# Mutating a minibinder against Lambda recombination protein

The target is Lambda recombination protein from a viral metagenome, possibly a single domain of it.

Target sequence: MASYPLLKDIDIINNKFMYDIDTIEWNIQNACLSLRVLLRNQRLTPYICAKYVVFGGRNGQYADCCEDSWISVGEVLNYQSHITMEDMIEARKIVKEEYEREEKERKKMVEEEAWV

Starting binder sequence: RRSRALDRLRDAFRQMIKRLNNNGIISDDIRRAFEFELDVKFDAVYDDDDDDDDDDEYIRRVRDDVIEVLYYEMQNYFDDDEVAALVKLLRRV

Computed backbone of the complex, before any changes:
Amino acid sequence: MASYPLLKDIDIINNKFMYDIDTIEWNIQNACLSLRVLLRNQRLTPYICAKYVVFGGRNGQYADCCEDSWISVGEVLNYQSHITMEDMIEARKIVKEEYEREEKERKKMVEEEAWV
Amino acid sequence: RRSRALDRLRDAFRQMIKRLNNNGIISDDIRRAFEFELDVKFDAVYDDDDDDDDDDEYIRRVRDDVIEVLYYEMQNYFDDDEVAALVKLLRRV
């Protein structure tokens, strides 16, 4: 199991260091980080933005606060100058394929549990 | 029924966005951003399994949520007065 540093917002704001994307992803999943702090201060990928940042992920799942659950794609494009709308559209397709696969597996599990 | 009502709601928003674009109120780039947000929101809504609200109240809640999503997108492109005017148009959906 990889060991990732646990980051706080202050580590992102005060540190000029650019963390690799695997560290960022782990901390989005496991730490209490503001997605807007990440968006404004780190270099993200279209995939990470599509999966975790826009709309706080699926229904705000990864938002640390209510404000982060409303992050728009236009906001991503404004702060991540290397990302284009085309990049985001393509990343969205990948994320949707992942969600569809996960949902199909979840429905199979629910069907098995409903067998009583 | 619920799924059919959601499809009609999604289509109504798509038509409004298209109308705004065709009338020059929003650019092609803004239309694409709005369509992106619409797609994200409705994919999440279709996956919602259980809801104690009746169908009409649920549809109204989804409509209000979509308007709020688009409101935050609009703030990237428009001033407060323009956003207010666009929100009023979207509330006609």

All structures and binding effects described here come from a structure prediction model, not from experiments at the bench.

## E68R

The first mutant, E68R in the binder's third helix, is a better predicted binder than the starting design and becomes the current lead. Both glutamate and arginine rest against target W70, so the contacts alone do not explain the gain. The change in charge may be responsible.

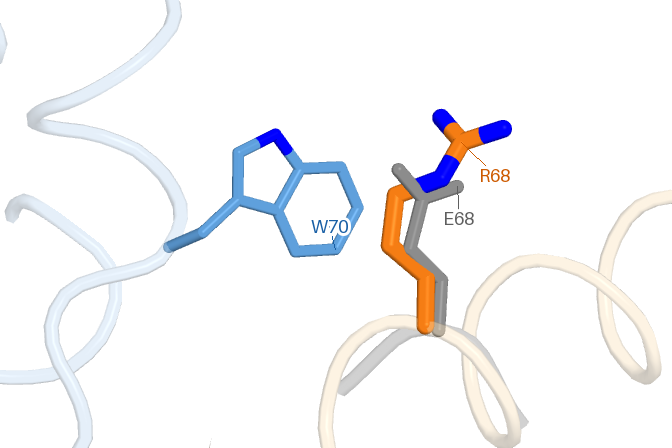
E68R beside target W70, with the old side chain in gray, the new one in orange and the target residue in blue. Each close-up shows one of several predicted models, with close polar atoms joined by dashes; a bond that most other predictions lack is treated as absent in the text.

## D39E

Computed binding drops sharply with D39E, in the binder's second helix. The aspartate forms salt bridges with target R92 and K96, plus a backbone hydrogen bond to R92. With glutamate, the model cannot place the binder reliably. Since the charge is unchanged, the extra length is the likely problem, and D39 stays.

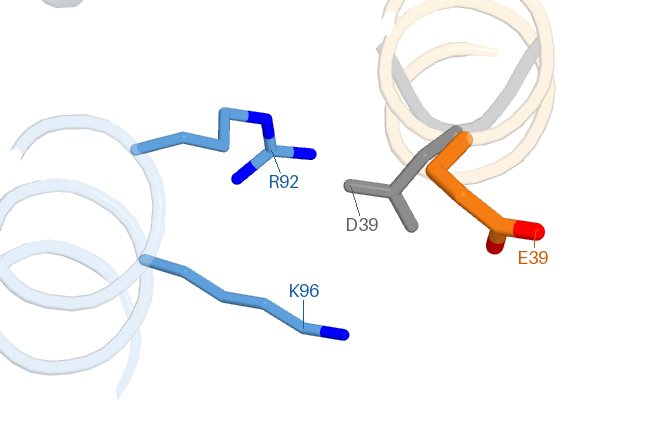
D39E with target R92 and K96.

## E37D

The calculation strongly favors E37D, also in helix 2, and it joins E68R in the current lead. Glutamate lies against target S72 and V73 and hydrogen-bonds to the V73 backbone. Aspartate keeps that bond but leans on target F55. The shorter side chain plausibly presents the same acidic group at a more comfortable distance.

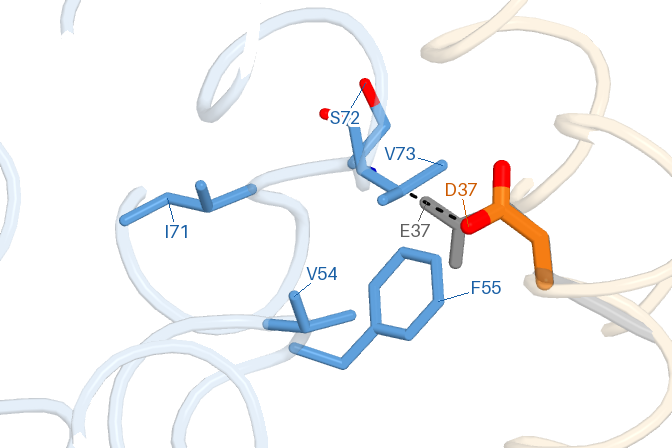
E37D among target V54, F55, I71, S72 and V73.

## D50E

D50E leaves computed binding about where it was and is not kept. Neither residue makes lasting contact with the target from this binder loop, which probably explains why length matters little here.

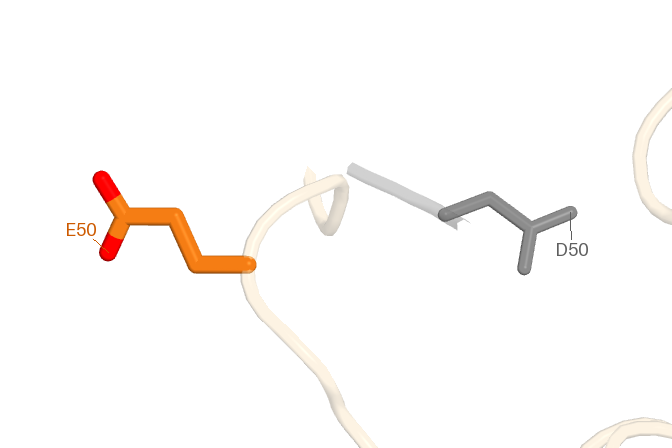
D50E, with the old binder laid onto the new pose and no target residue near enough to draw.

## E73K

By the model, the E73K mutant is far less likely to bind, and it is dropped. From helix 3, the glutamate touches target S72 and hydrogen-bonds to it and to the backbone of V73 and G74. The lysine mutant has no dependable pose. Backbone NH groups suit a hydrogen-bond acceptor, so a long, positively charged donor may be a poor match.

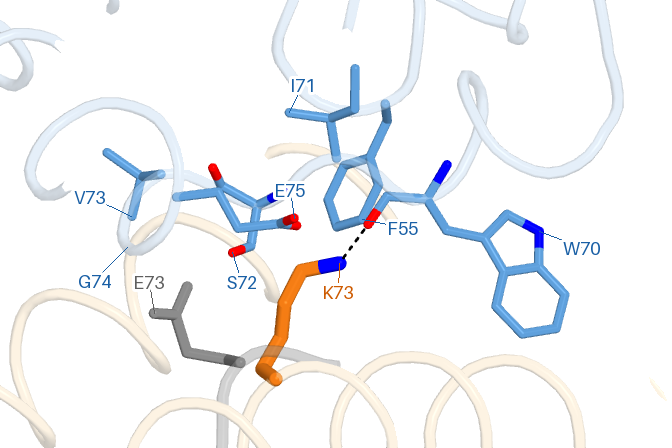
E73K with target F55 and the stretch from W70 to E75.

## F36D

F36D is heavily disfavored by the calculation, so F36 stays. This helix 2 phenylalanine nestles among target V54, V73, M85, M88, I89 and R92, and with aspartate the model finds no convincing arrangement. A small charged group would presumably leave this largely hydrophobic pocket unfilled while paying a price for shedding water.

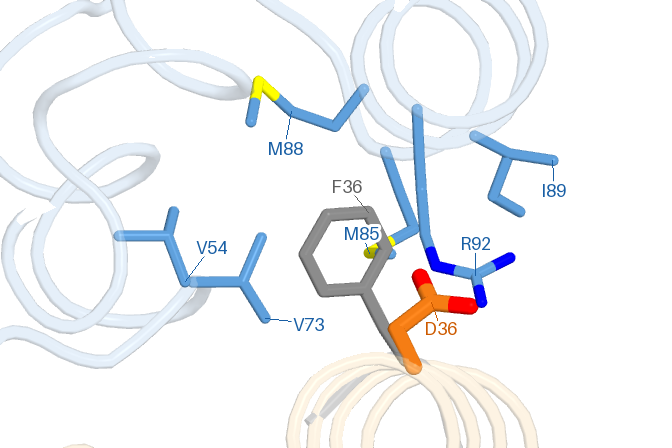
The F36D mutant laid onto the earlier design's pose, with target V54, V73, M85, M88, I89 and R92.

## R68L

R68L makes little difference to predicted binding, and the current lead keeps arginine. Leucine sits against target W70 as arginine does. This suggests that the earlier gain came more from removing glutamate than from adding a positive charge.

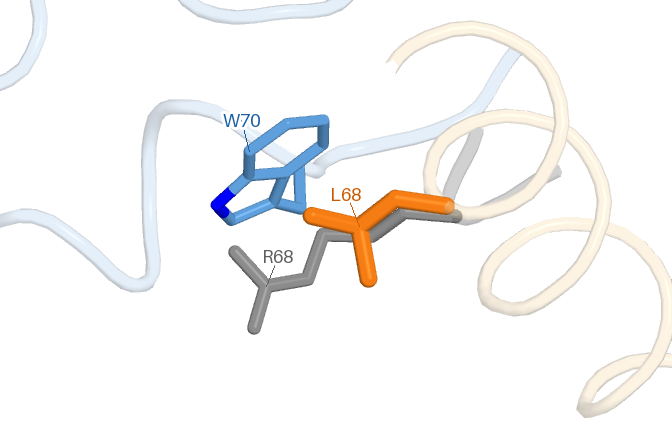
R68L next to target W70.

## D47A

The calculation is about neutral on D47A, which is not carried forward. In helix 2, the aspartate makes a salt bridge with target R58 and a hydrogen bond with Y99, whereas alanine only grazes R58. Those polar interactions may add little net benefit, as often happens when water competes for the same groups.

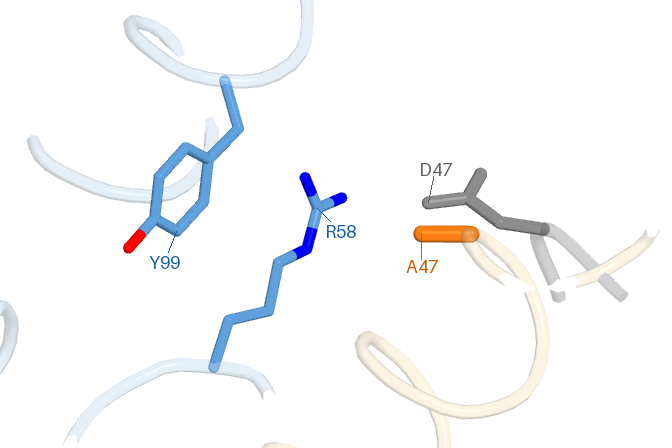
D47A with target R58 and Y99.

## Y72H

Computed binding holds steady with Y72H in helix 3, and tyrosine stays. Either ring rests on target W70, so the smaller one seems sufficient. The mutant also brings binder R10 near the like-charged target R92, with no evident net penalty.

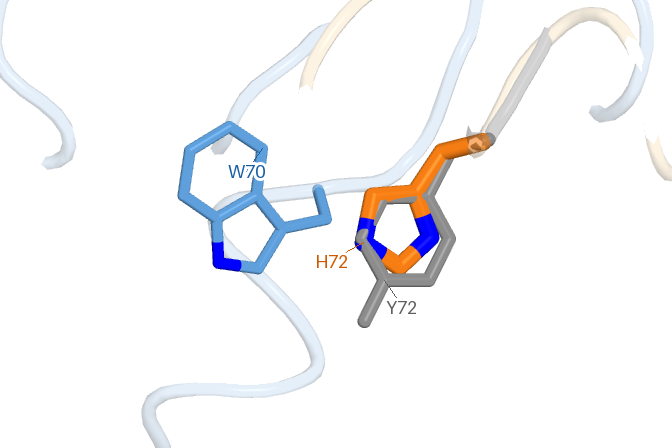
Y72H beside target W70.

## R68M

R68M is about as good a predicted binder as the current lead and is not adopted. Methionine preserves the contact with target W70, another sign that this contact needs no positive charge.

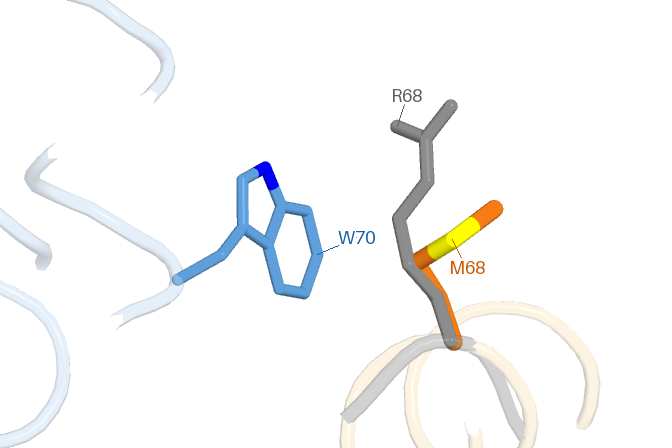
R68M with target W70.

## V69A

Computed binding goes up with V69A, so the current lead now carries E68R, E37D and V69A. Like valine, alanine touches target F55 and W70 from helix 3, and binder K41 now regains a contact with F55 seen in the starting design. Trimming the branched side chain may let the helices settle more snugly around these aromatic rings.

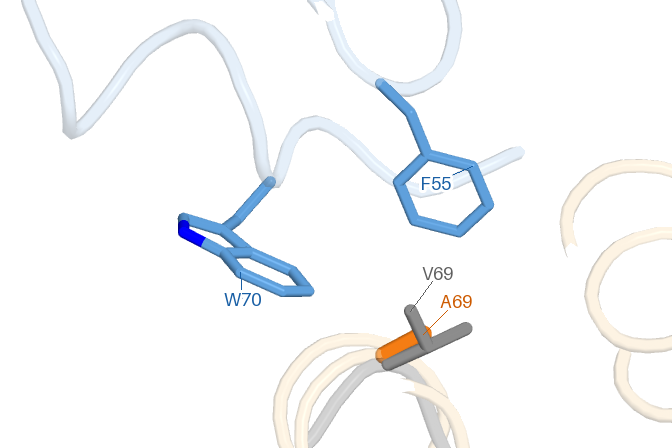
V69A with target F55 and W70.

## E73S

By the model, E73S is about as likely to bind as the current lead, which stays as it is. Serine only brushes target S72 and loses glutamate's hydrogen bonds to S72, V73 and G74. Meanwhile, binder D37 gains contact with target S72 and V73, and binder V40 with target V54. These adjustments may offset the loss.

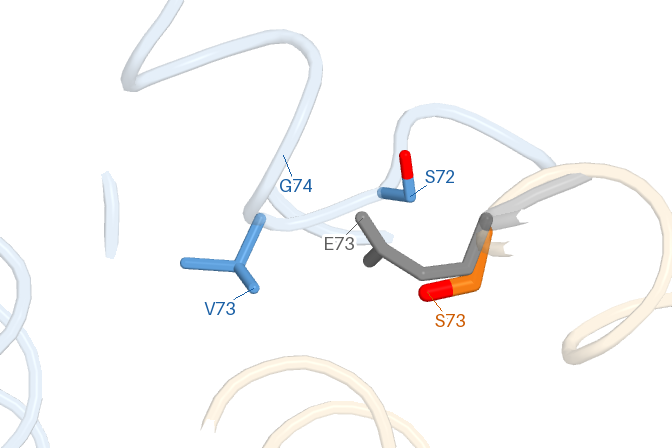
E73S with target S72, V73 and G74.

## E73L

E73L gives a poorer predicted binder and is set aside. Leucine still touches target S72 but makes none of glutamate's hydrogen bonds. New contacts appear from binder D37 to target S72 and V73, and from binder N76 to target E75. Since serine also loses those bonds without a predicted cost, the trouble may be nonpolar bulk against a polar patch.

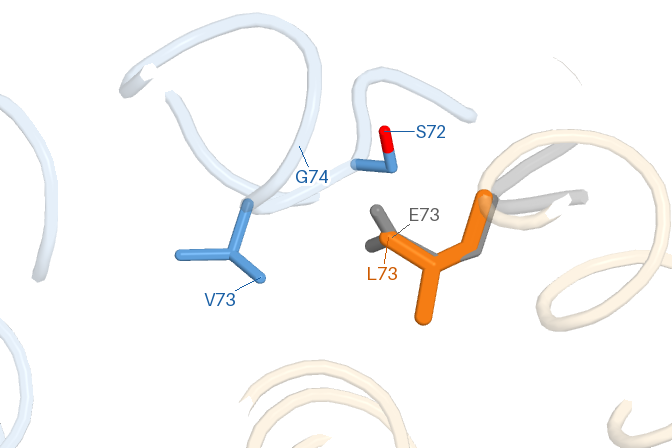
E73L beside target S72, V73 and G74.

## R68Q

The calculation has no real preference between R68Q and the current lead, so arginine remains. Glutamine maintains the contact with target W70. Elsewhere, a backbone hydrogen bond between binder D43 and target R58 disappears, apparently at little cost.

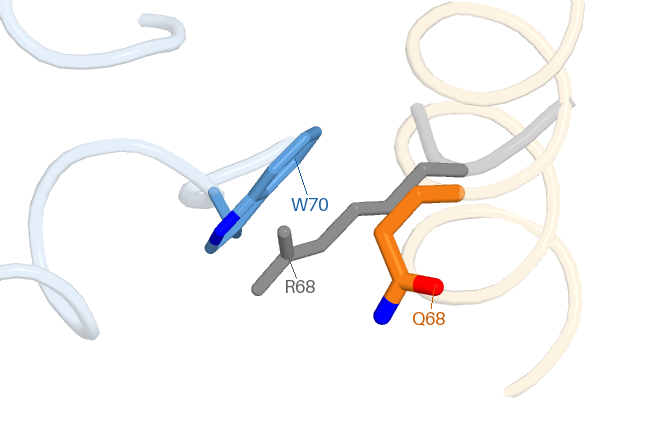
R68Q next to target W70.

## R68Y

With R68Y, computed binding is essentially unchanged, and the mutation is not kept. Tyrosine takes arginine's place against target W70, but pairing aromatic rings brings no apparent advantage here.

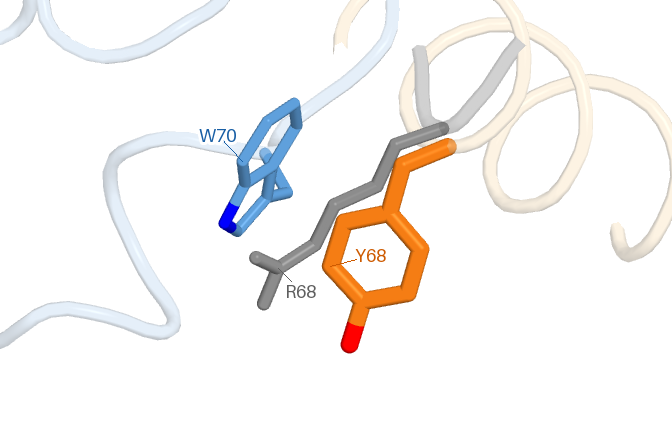
R68Y beside target W70.

## D37Y

D37Y makes a far poorer predicted binder, and aspartate is retained. D37 touches target F55 and hydrogen-bonds to the V73 backbone, while the tyrosine mutant cannot be positioned with any certainty. The large ring probably crowds a site where even glutamate fares much worse than aspartate.

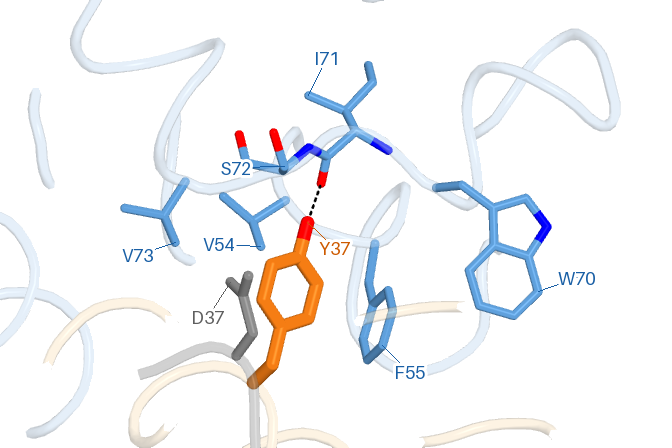
D37Y among target V54, F55, W70, I71, S72 and V73.

## R68M with V69A in place

Tried on a lead that now includes V69A, R68M again leaves computed binding about level and is not adopted. Methionine and arginine both lie against target W70, and the smaller neighbor does not seem to change this position's tolerance.

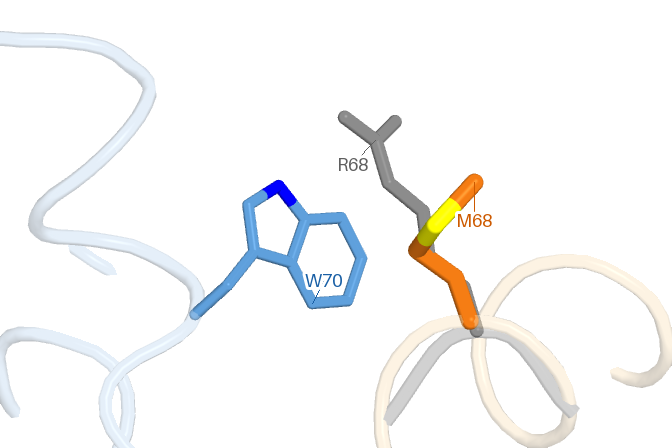
R68M next to target W70.

## The design with E37D, E68R and V69A

The best design overall combines E37D, E68R and V69A. It is a far better predicted binder than the starting design, and the model is confident in its interface.

Final binder sequence: RRSRALDRLRDAFRQMIKRLNNNGIISDDIRRAFEFDLDVKFDAVYDDDDDDDDDDEYIRRVRDDVIRALYYEMQNYFDDDEVAALVKLLRRV

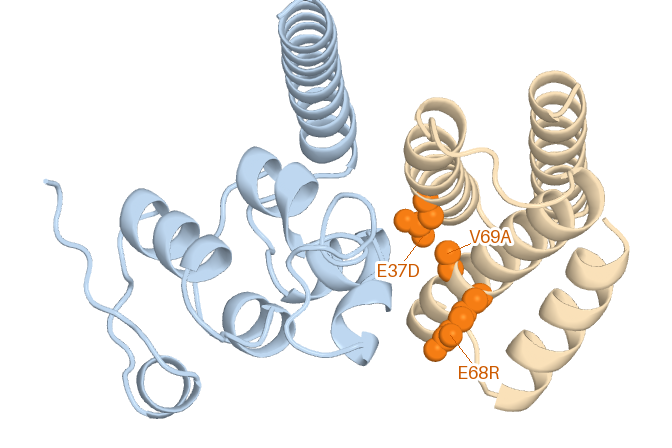
The whole final complex, with the target in pale blue, the binder in pale orange and the side chains changed by E37D, E68R and V69A as orange spheres.

## What this target wants from a binder

On the binder's second helix, the predictions favor a large hydrophobic anchor at position 36, where phenylalanine fills the pocket around target V54, V73, M85, M88 and I89. Aspartate there is strongly disfavored. Next door, position 37 does best with a short acid that reaches the target's V73 backbone, and both glutamate and tyrosine fall far behind. Aspartate is also much preferred to glutamate at binder position 39, although D39 is not among the final design's contacts.

Along the same helix, binder V40 and K41 cover target F55. Salt bridges link binder R32 to target E86, binder D43 to target R92 and K96, and binder D47 to target R58. Of these binder residues only D47 is mutated, and its bridge appears dispensable.

On the third helix, the predictions favor alanine over valine at position 69, facing target F55 and W70. Binder position 68 accepts arginine, leucine, methionine, glutamine or tyrosine about equally, with glutamate the one to avoid, and position 72 takes tyrosine or histidine. At binder position 73, glutamate or a small polar serine suits the target's S72 to G74 stretch, while leucine is disfavored and lysine strongly so.

Overall, the model favors a filled hydrophobic pocket, compact side chains at binder positions 37 and 69, and no greasy bulk or positive charge at position 73.